Side-chain preferences of a nanobody modelled against a Lactobacillus DUF4440 protein

The target was a DUF4440 domain-containing protein from Lactobacillus. The site comprised strands near its C-terminus, the end of the chain itself and nearby loops. All structures and outcomes below were computed, with no experimental affinity measurement behind them.

Target sequence: MNNITQTAEDLIRETFAKENDGMINQDLDLLKEVIAPDAILTHITGAEQSRDEWLRQIKIGRMRYKKSILQKVAITILDENHAHAIVQNLVTARIYGFTNDWLLQSDNQLEKRNGNWVITGSKASLA

Starting binder, a 113-residue nanobody: DVQLQASGGGSVQAGGSLRLSCVASQNLTSNNQMGWYRQVPGSQRERVALIAGDIILYAGSVEGRFTISRDNAKNSIYLQMNNLKPEDSAVYYCRAILGGFYWGQGTQVTVSS

Predicted starting complex, target first:
Amino acid sequence: MNNITQTAEDLIRETFAKENDGMINQDLDLLKEVIAPDAILTHITGAEQSRDEWLRQIKIGRMRYKKSILQKVAITILDENHAHAIVQNLVTARIYGFTNDWLLQSDNQLEKRNGNWVITGSKASLA
Amino acid sequence: DVQLQASGGGSVQAGGSLRLSCVASQNLTSNNQMGWYRQVPGSQRERVALIAGDIILYAGSVEGRFTISRDNAKNSIYLQMNNLKPEDSAVYYCRAILGGFYWGQGTQVTVSS
């Protein structure tokens, strides 16, 4: 009857698909839909960015994602409102001062807010 | 398709050194993401070191002992492994990100007590 784990995983996968689309298309409104306003995004250097500063870097073109192919989404449901996800993308992007093909990994915290799963924290690395 | 050939594995006593080499069949740039990964039987492959442009990352367990380097003229990356420990014993693989991702064949490293 109630397939809560499959339903939550489907919604979380949709959150990352929307994030990917928002990054490629520079769609800041879509990114705000899937990333919480209080989210902290941590670079591979350990530098922390607010969501709004991260969005500004995309808006001005300092961070530019040209191509991104989702490789892996490994989801752990912690409870009805909290989840963790490891996401890997094969991207062509300028994100660390030069354009490159990257295998990016993000280590994400998610919360269910108003029926939607949003990213509340993300730590980037290279896989 | 990119082909990667890893070499330089072998058996050494603890405290010894080895140098691994990985040669790519296509021209590399200094920006290409490349790295060394290792697998112990029964475990998943783990990242040891990677290089992409000026970015160099090491696993905590090897930092200070291992050095990744790149020679673009030879289409190669290297892993200098010093002060080897028995827990460094594994099959070592190189990988390149060149529009897709490509793995080399493994080379065995065995460190005896």
């Amino acid at each position: 009857m109630n397939n809560i784990t499959q339903t939550a995983e489907d919604l979380i996968r949709e959150t990352f698909a929307k994030e990917n689309d928002g990054m490629i298309n520079q769609d800041l409104d879509l990114l705000k839909e899937v990333i919480a306003p209080d989210a902290i995004l941590t670079h591979i250097t350990g530098a922390e960015q607010s969501r709004d500063e991260w969005l500004r870097q995309i808006k001005i073109g300092r961070m530019r994602y040209k191509k991104s192919i989702l490789q892996k989404v490994a989801i752990t449901i912690l409870d009805e409102n909290h989840a963790h996800a490891i996401v890997q993308n094969l991207v062509t992007a300028r994100i660390y001062g030069f354009t490159n093909d990257w295998l990016l990994q993000s280590d994400n915290q998610l919360e269910k807010r108003n029926g939607n799963w949003v990213i509340t924290g993300s730590k980037a690395s290279l896989a | 398709d990119v082909q990667l050939q890893a070499s330089g594995g072998g058996s050494v006593q603890a405290g010894g050194s080895l140098r691994l080499s990985c040669v790519a069949s296509q021209n590399l740039t200094s920006n290409n993401q490349m790295g060394w990964y290792r697998q112990v039987p029964g475990s998943q492959r783990e990242r040891v070191a990677l290089i992409a442009g000026d970015i160099i990352l090491y696993a905590g367990s090897v930092e200070g002992r291992f050095t990744i380097s790149r020679d673009n003229a030879k289409n190669s990356i290297y892993l200098q492994m010093n002060n080897l420990k028995p827990e460094d014993s594994a099959v070592y693989y190189c990988r390149a990100i060149l529009g897709g991702f490509y793995w080399g064949q493994g080379t065995q490293v065995t460190v005896s007590s």

Residues were numbered sequentially along each chain, without an antibody numbering scheme. Initially, binder Q33, Y37, R47 and R95 hydrogen-bonded to the backbone of the target's terminal L126 and A127, while binder L50 and L57 lay against the L126 side chain. Binder N31, I97 and G99 met the target strand spanning F98 to L103. Each variant was built on, and compared with, the best design so far, called the working design. All changes were in the binder.

The first variant combined I to V at position 55 and L to E at 57, both in CDR2, with I to V at 97 in CDR3, and was expected to bind much more weakly. V55 exchanged target I44, Y96 and W102 for L126, E57 made no lasting contact, and V97 traded target L103 for W102. Binder Y37 also stopped packing against target A127. Reduced hydrophobic cover was a possible cause, but no single change could be blamed.

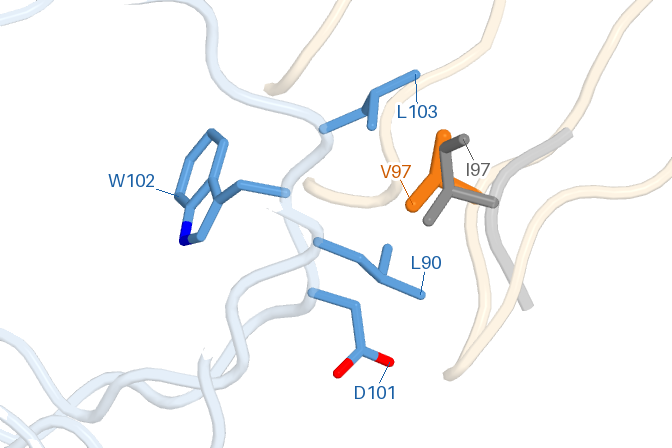
I to V at position 97 near target D101, W102 and L103, with the old side chain gray, the new one orange and target residues blue. In every panel, a dashed line is a polar contact in that particular model; the text goes by what most predictions agree on, which may be fewer bonds.

With N to H at position 31 in CDR1, the target was predicted to be held about equally tightly. Histidine, like asparagine, rested on target F98 and kept the backbone hydrogen bond to N100, a bond that requires no particular side chain. The starting sequence remained the working design.

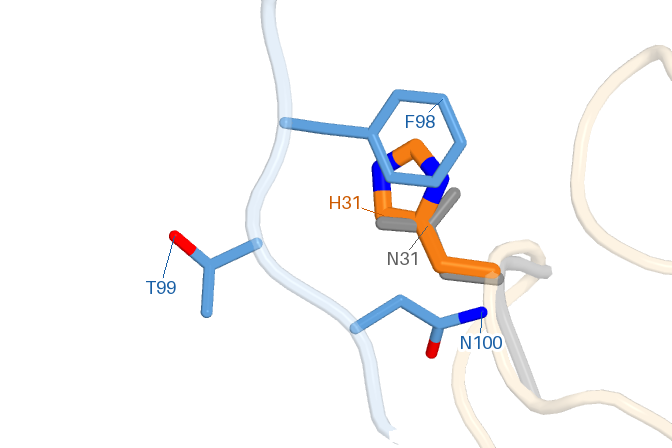
N to H at position 31, with target F98, T99 and N100.

When N to L at position 32, Q to K at 33 and I to W at 55 were introduced, predicted affinity fell sharply. No reliable binding arrangement emerged. Q33 had hydrogen-bonded to the backbone of target L103 and A127, and lysine, which can donate but not accept such bonds, may have been a poor substitute. The other changes could also have contributed.

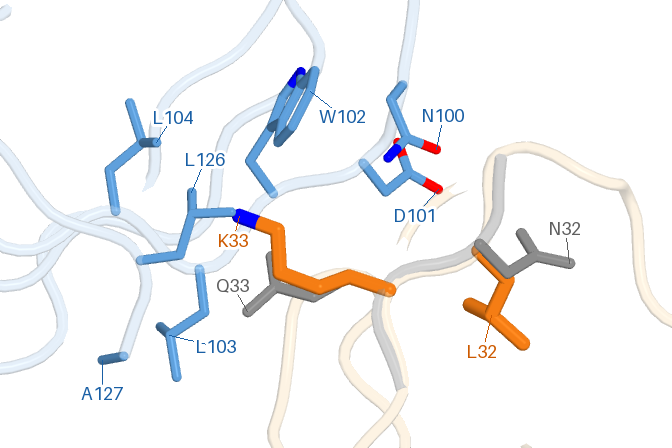
Q to K at position 33 and N to L at 32, laid onto the earlier design's pose near target D101, L103 and A127.

If G to P at position 53 in CDR2 accompanied I to V at 97, modelled binding was worse. Proline settled against target F98 and W102, where glycine had only grazed F98, and V97 again swapped target L103 for W102. However, binder I55 lost target W102 and binder Y37 no longer packed on A127. The rigid proline may have reshaped its loop unfavorably.

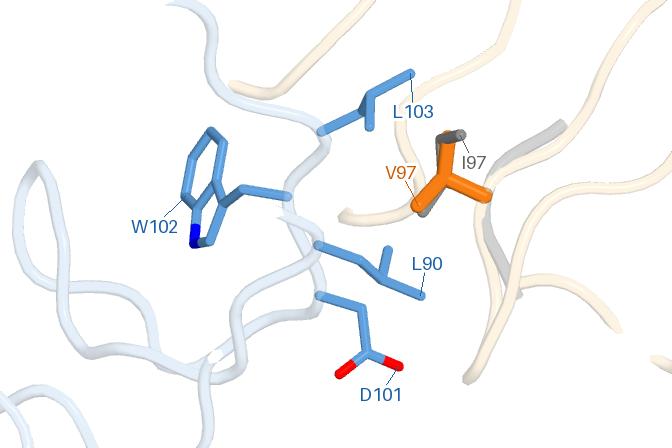
I to V at position 97, with target L90, D101, W102 and L103.

A variant carrying N to V at position 31, A to F at 52 and G to F at 53 was expected to bind far more weakly. It could not be placed on the target with confidence. The small A52 and G53 had sat close to target F98, with A52 also near W102 and L126, so paired aromatic rings probably lacked room.

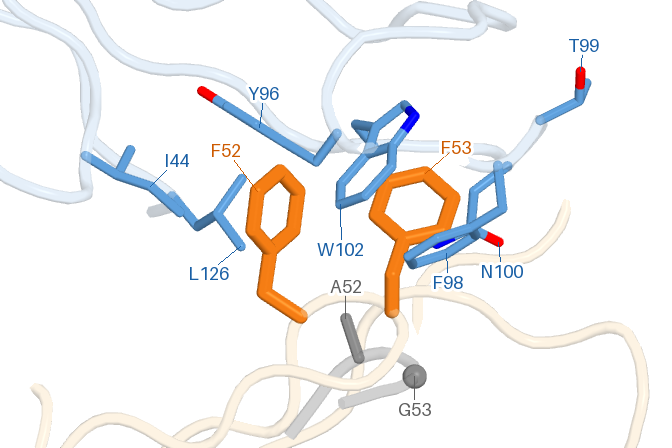
A to F at position 52 and G to F at 53, laid onto the earlier design's pose near target F98, W102 and L126.

With I to V at position 97 and F to L at 101, both in CDR3, the predicted hold on the target was essentially unchanged. V97 lay against target D101 and W102, and binder L101 met target L103 where phenylalanine had met Q71. Leucine may thus have covered the surface that valine vacated. Binder I55 lost target Y96 and W102, and the pair was not retained.

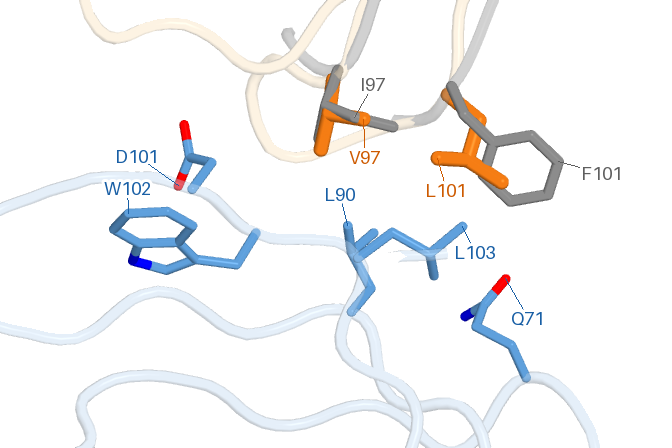
I to V at position 97 and F to L at 101, with target Q71, W102 and L103.

When L to T at position 50 in CDR2 was paired with I to N at 97, computed affinity dropped steeply. The complex had no dependable geometry. The original side chains had covered target L126 and L103, respectively, and making both polar plausibly removed too much hydrophobic contact.

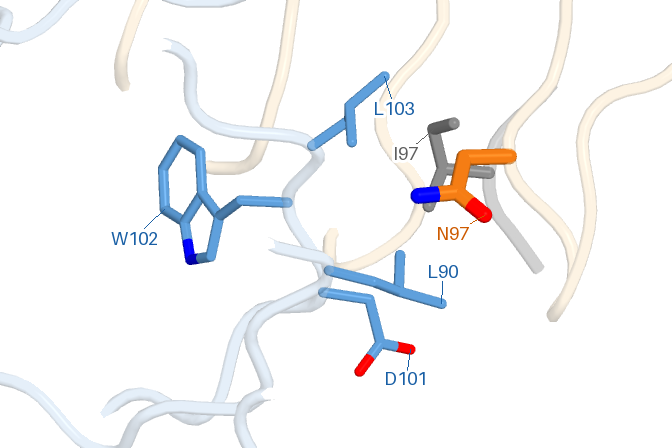
I to N at position 97, with target L90, D101, W102 and L103.

If G to M at position 53 and I to Y at 55 were made, predicted binding was poorer. M53 merely brushed target N100, and Y55 left target I44, Y96 and W102 for L126. Binder N31 lost its contacts with target F98 and N100, and binder Y37 its packing on A127, suggesting that the added bulk had shifted the binder.

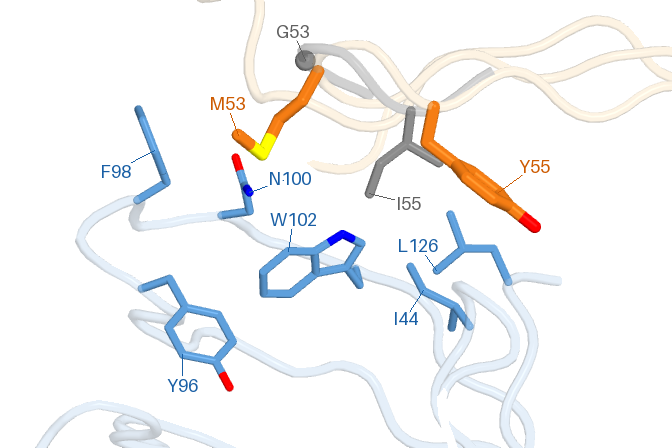
I to Y at position 55 and G to M at 53, with target I44, N100, W102 and L126.

The variant with L to V at position 50 and L to E at 57 was expected to bind more tightly. V50 stayed on target L126, while E57 extended along S125 and L126 and hydrogen-bonded to the L126 backbone. Binder A52 gained target L126 and binder Q33 gained L103, although binder I55 left Y96 and W102. The same glutamate had found no partner in the first variant, so the shorter V50 may have let it approach. This became the working design.

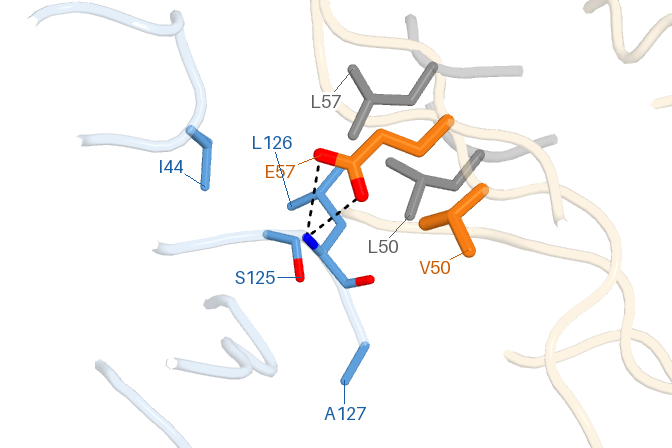
L to E at position 57 and L to V at 50, with target S125, L126 and A127.

With G to D at position 99 in CDR3, the target was predicted to be held about as firmly. Glycine's backbone hydrogen bond to target D101 gave way to a marginal contact. The contacts did not explain why this loss cost so little, and glycine was kept.

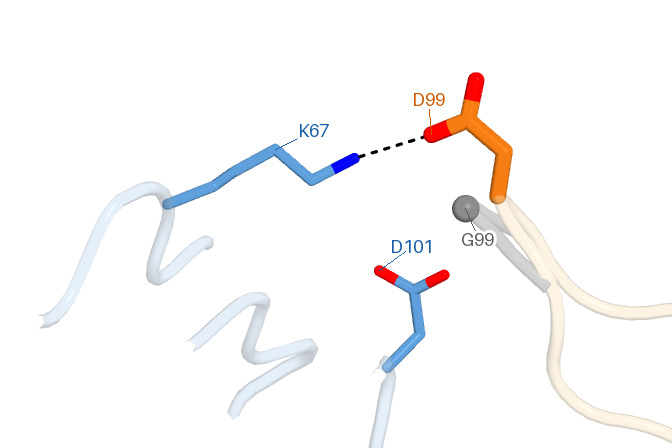
G to D at position 99, with target K67 and D101.

When Q to W at position 33 was introduced alone, predicted affinity fell heavily. No trustworthy complex was obtained. Glutamine had fitted between target L103 and L126 while bonding to the backbone of L103 and A127. A large, rigid indole could probably reproduce neither that fit nor that bonding.

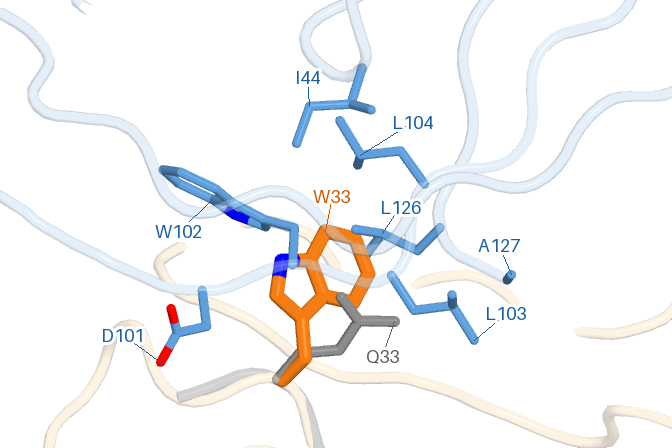
Q to W at position 33, laid onto the earlier design's pose near target L103, L126 and A127.

If V to F at position 50 and F to E at 101 were combined, modelled binding was much worse. The binder's placement became uncertain. A ring at 50 may have crowded target L126, while glutamate brought charge to where phenylalanine had covered target Q71, L90 and L103. Either could have been responsible.

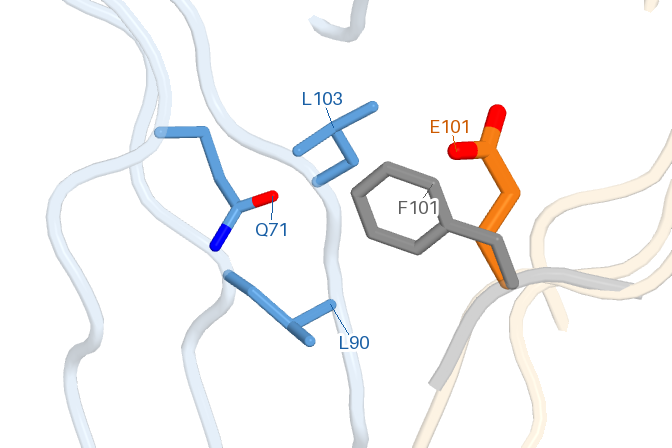
F to E at position 101, with target Q71, L90 and L103.

A variant with V to D at position 50, L to S at 98 in CDR3 and F to L at 101 was expected to bind about as tightly as the working design. D50 still contacted target L126 despite its charge, S98 remained peripheral, and binder L101 kept only target L90. Binder N32 and Q33 gained hydrogen bonds to target D101, while binder N31 lost target F98 and its bond to N100. Gains and losses apparently balanced, and the changes were set aside.

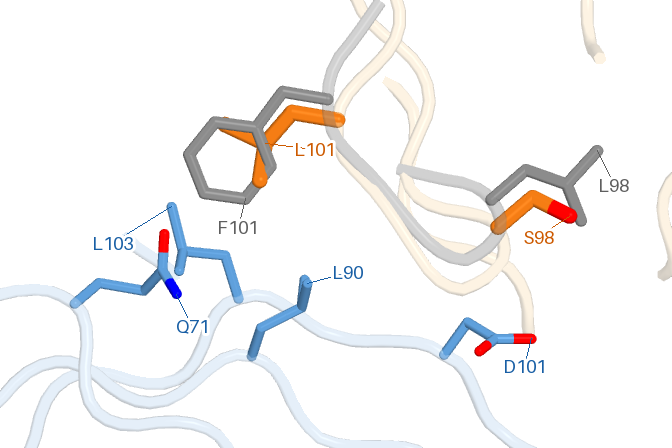
F to L at position 101 and L to S at 98, with target Q71, L90, D101 and L103.

With I to V at positions 55 and 97 and F to L at 101, the target was predicted to be held more tightly. V55 added target I44 to T45 and L126, V97 kept target D101 and W102, and binder L101 concentrated on L103. Binder Q33 formed a main-chain bond with target D101, and binder G99 one with K67, although binder N31 lost target F98 and its N100 bond. Smaller side chains may have let the backbones approach. The CDR3 pair had earlier been neutral, so the gain probably depended on V55 or on the V50 and E57 background. The variant became the working design.

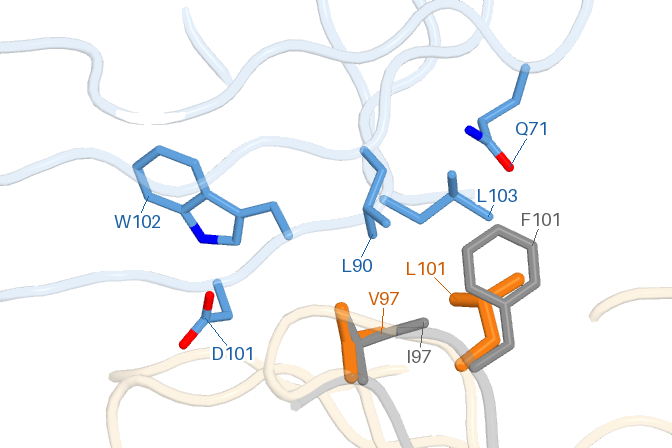
I to V at position 97 and F to L at 101, with target D101, W102 and L103.

When A to L at position 52 was introduced, computed affinity fell. Leucine reached target W102 as well as L126, but binder Q33 lost W102 and its main-chain bond with target D101, and binder V55 lost target I44. Binder N31 regained its bond to target N100, evidently without compensating. The larger side chain appeared to displace its neighbors.

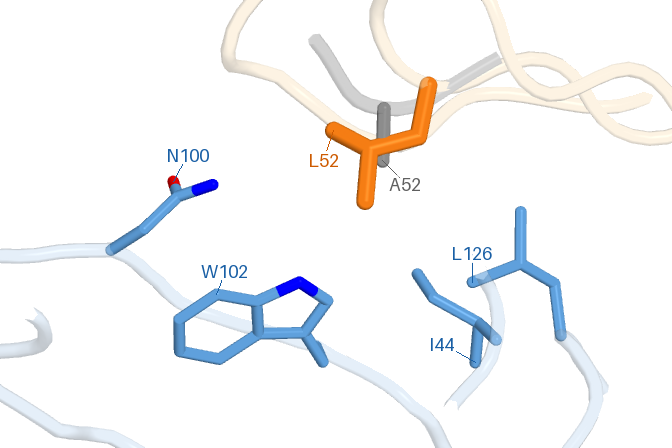
A to L at position 52, with target I44, N100, W102 and L126.

If M to V at position 34 in CDR1 was made, predicted binding was about equally good. Neither residue made persistent contact with the target, consistent with a side chain that faces the nanobody core. Methionine was kept.

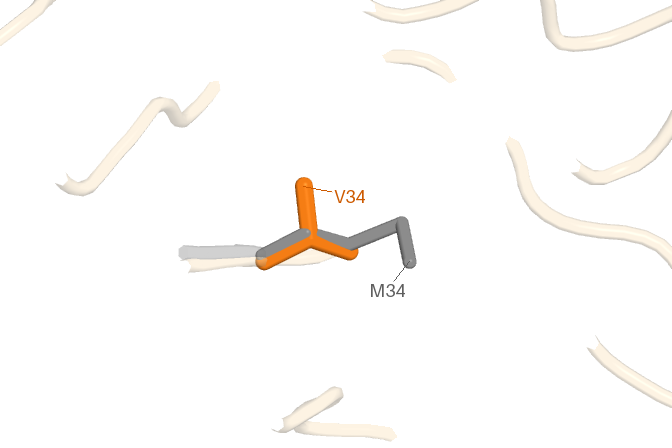
M to V at position 34, with no target residue near enough to be drawn.

The variant carrying N to S at position 32, Q to R at 33 and E to Y at 57 was expected to bind far more weakly. It yielded no credible binding mode. It replaced both Q33 and E57, whose side chains had bonded to the target backbone around L126. The changes were not separated, but the result matched those for lysine and tryptophan at 33.

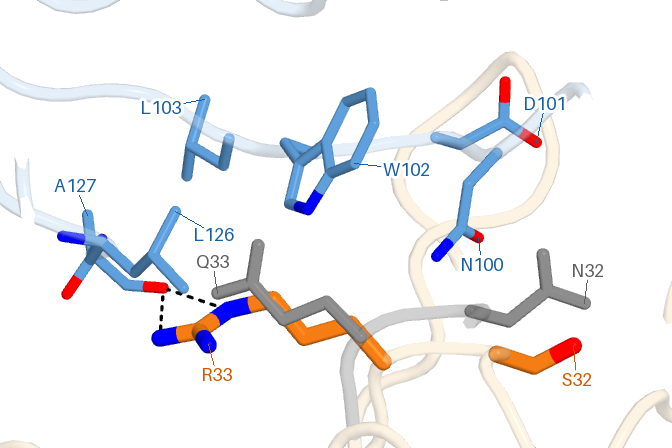
Q to R at position 33 and N to S at 32, laid onto the earlier design's pose near target D101, L103 and A127.

With L to K at position 98, the target was predicted to be held more tightly. Lysine, like leucine, only skirted target D101, but binder N31 and N32 gained hydrogen bonds to that residue, and N31 packed against target N100. Attraction between lysine and the acidic D101 was a plausible contributor, although no salt bridge appeared. The change entered the working design.

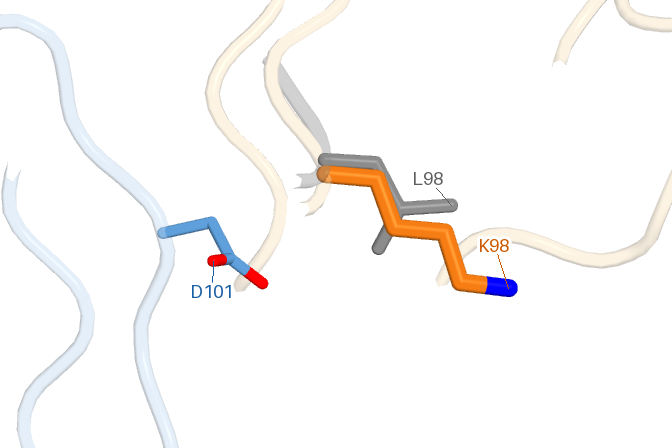
L to K at position 98, with target D101.

When N to F at position 31, A to Q at 52 and V to W at 55 were introduced, predicted affinity fell. F31 added target F98, Q52 left target L126 to hydrogen-bond with N100 and W102, and W55 kept valine's partners. These contacts did not explain the decline, although crowding in CDR2 would fit earlier results.

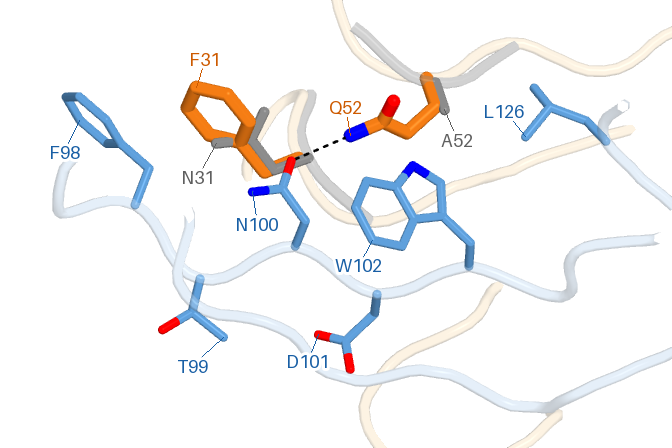
N to F at position 31 and A to Q at 52, with target F98, N100, W102 and L126.

The best design overall carried V50, V55, E57, V97, K98 and L101. It was predicted to bind far better than the starting nanobody, with a confidently modelled interface.

Final sequence: DVQLQASGGGSVQAGGSLRLSCVASQNLTSNNQMGWYRQVPGSQRERVAVIAGDVIEYAGSVEGRFTISRDNAKNSIYLQMNNLKPEDSAVYYCRAVKGGLYWGQGTQVTVSS

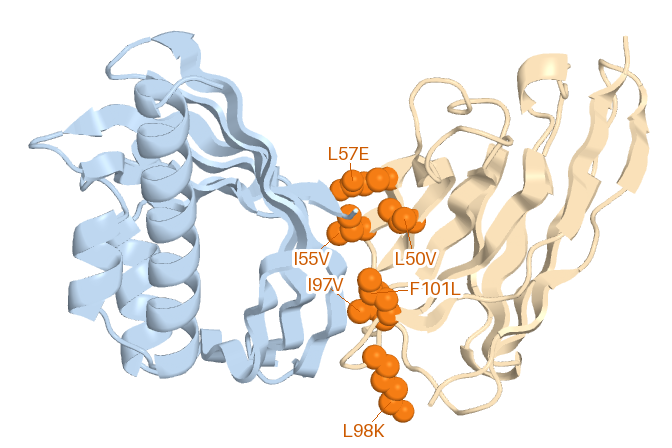
The whole final complex, with the target pale blue, the binder pale orange and side chains that differ from the start as orange spheres.

The predictions favored a binder that gripped the backbone of target L126 and A127 through polar side chains: Q33, Y37, R47, E57 and R95. Around the target L126 side chain they favored compact residues, namely binder V50, A52 and V55. Along the target strand, they favored hydrogen bonds from binder positions 31 to 33 and 99 to target D101, modest aliphatic residues at binder 97 and 101 to cover target W102, L103 and L90, and lysine at binder 98 near target D101. Most of these preferences emerged in combination, with only A52, Q33 and K98 supported by single changes.

The predictions disfavored replacing binder Q33 and enlarging position 52. Every variant with a larger residue at 53 or 55, an aromatic at 50, asparagine at 97 or glutamate at 101 also fared worse, though always alongside other changes. Preserving the backbone hydrogen bonds with close-fitting side chains appeared to matter more than adding bulk to reach further contacts.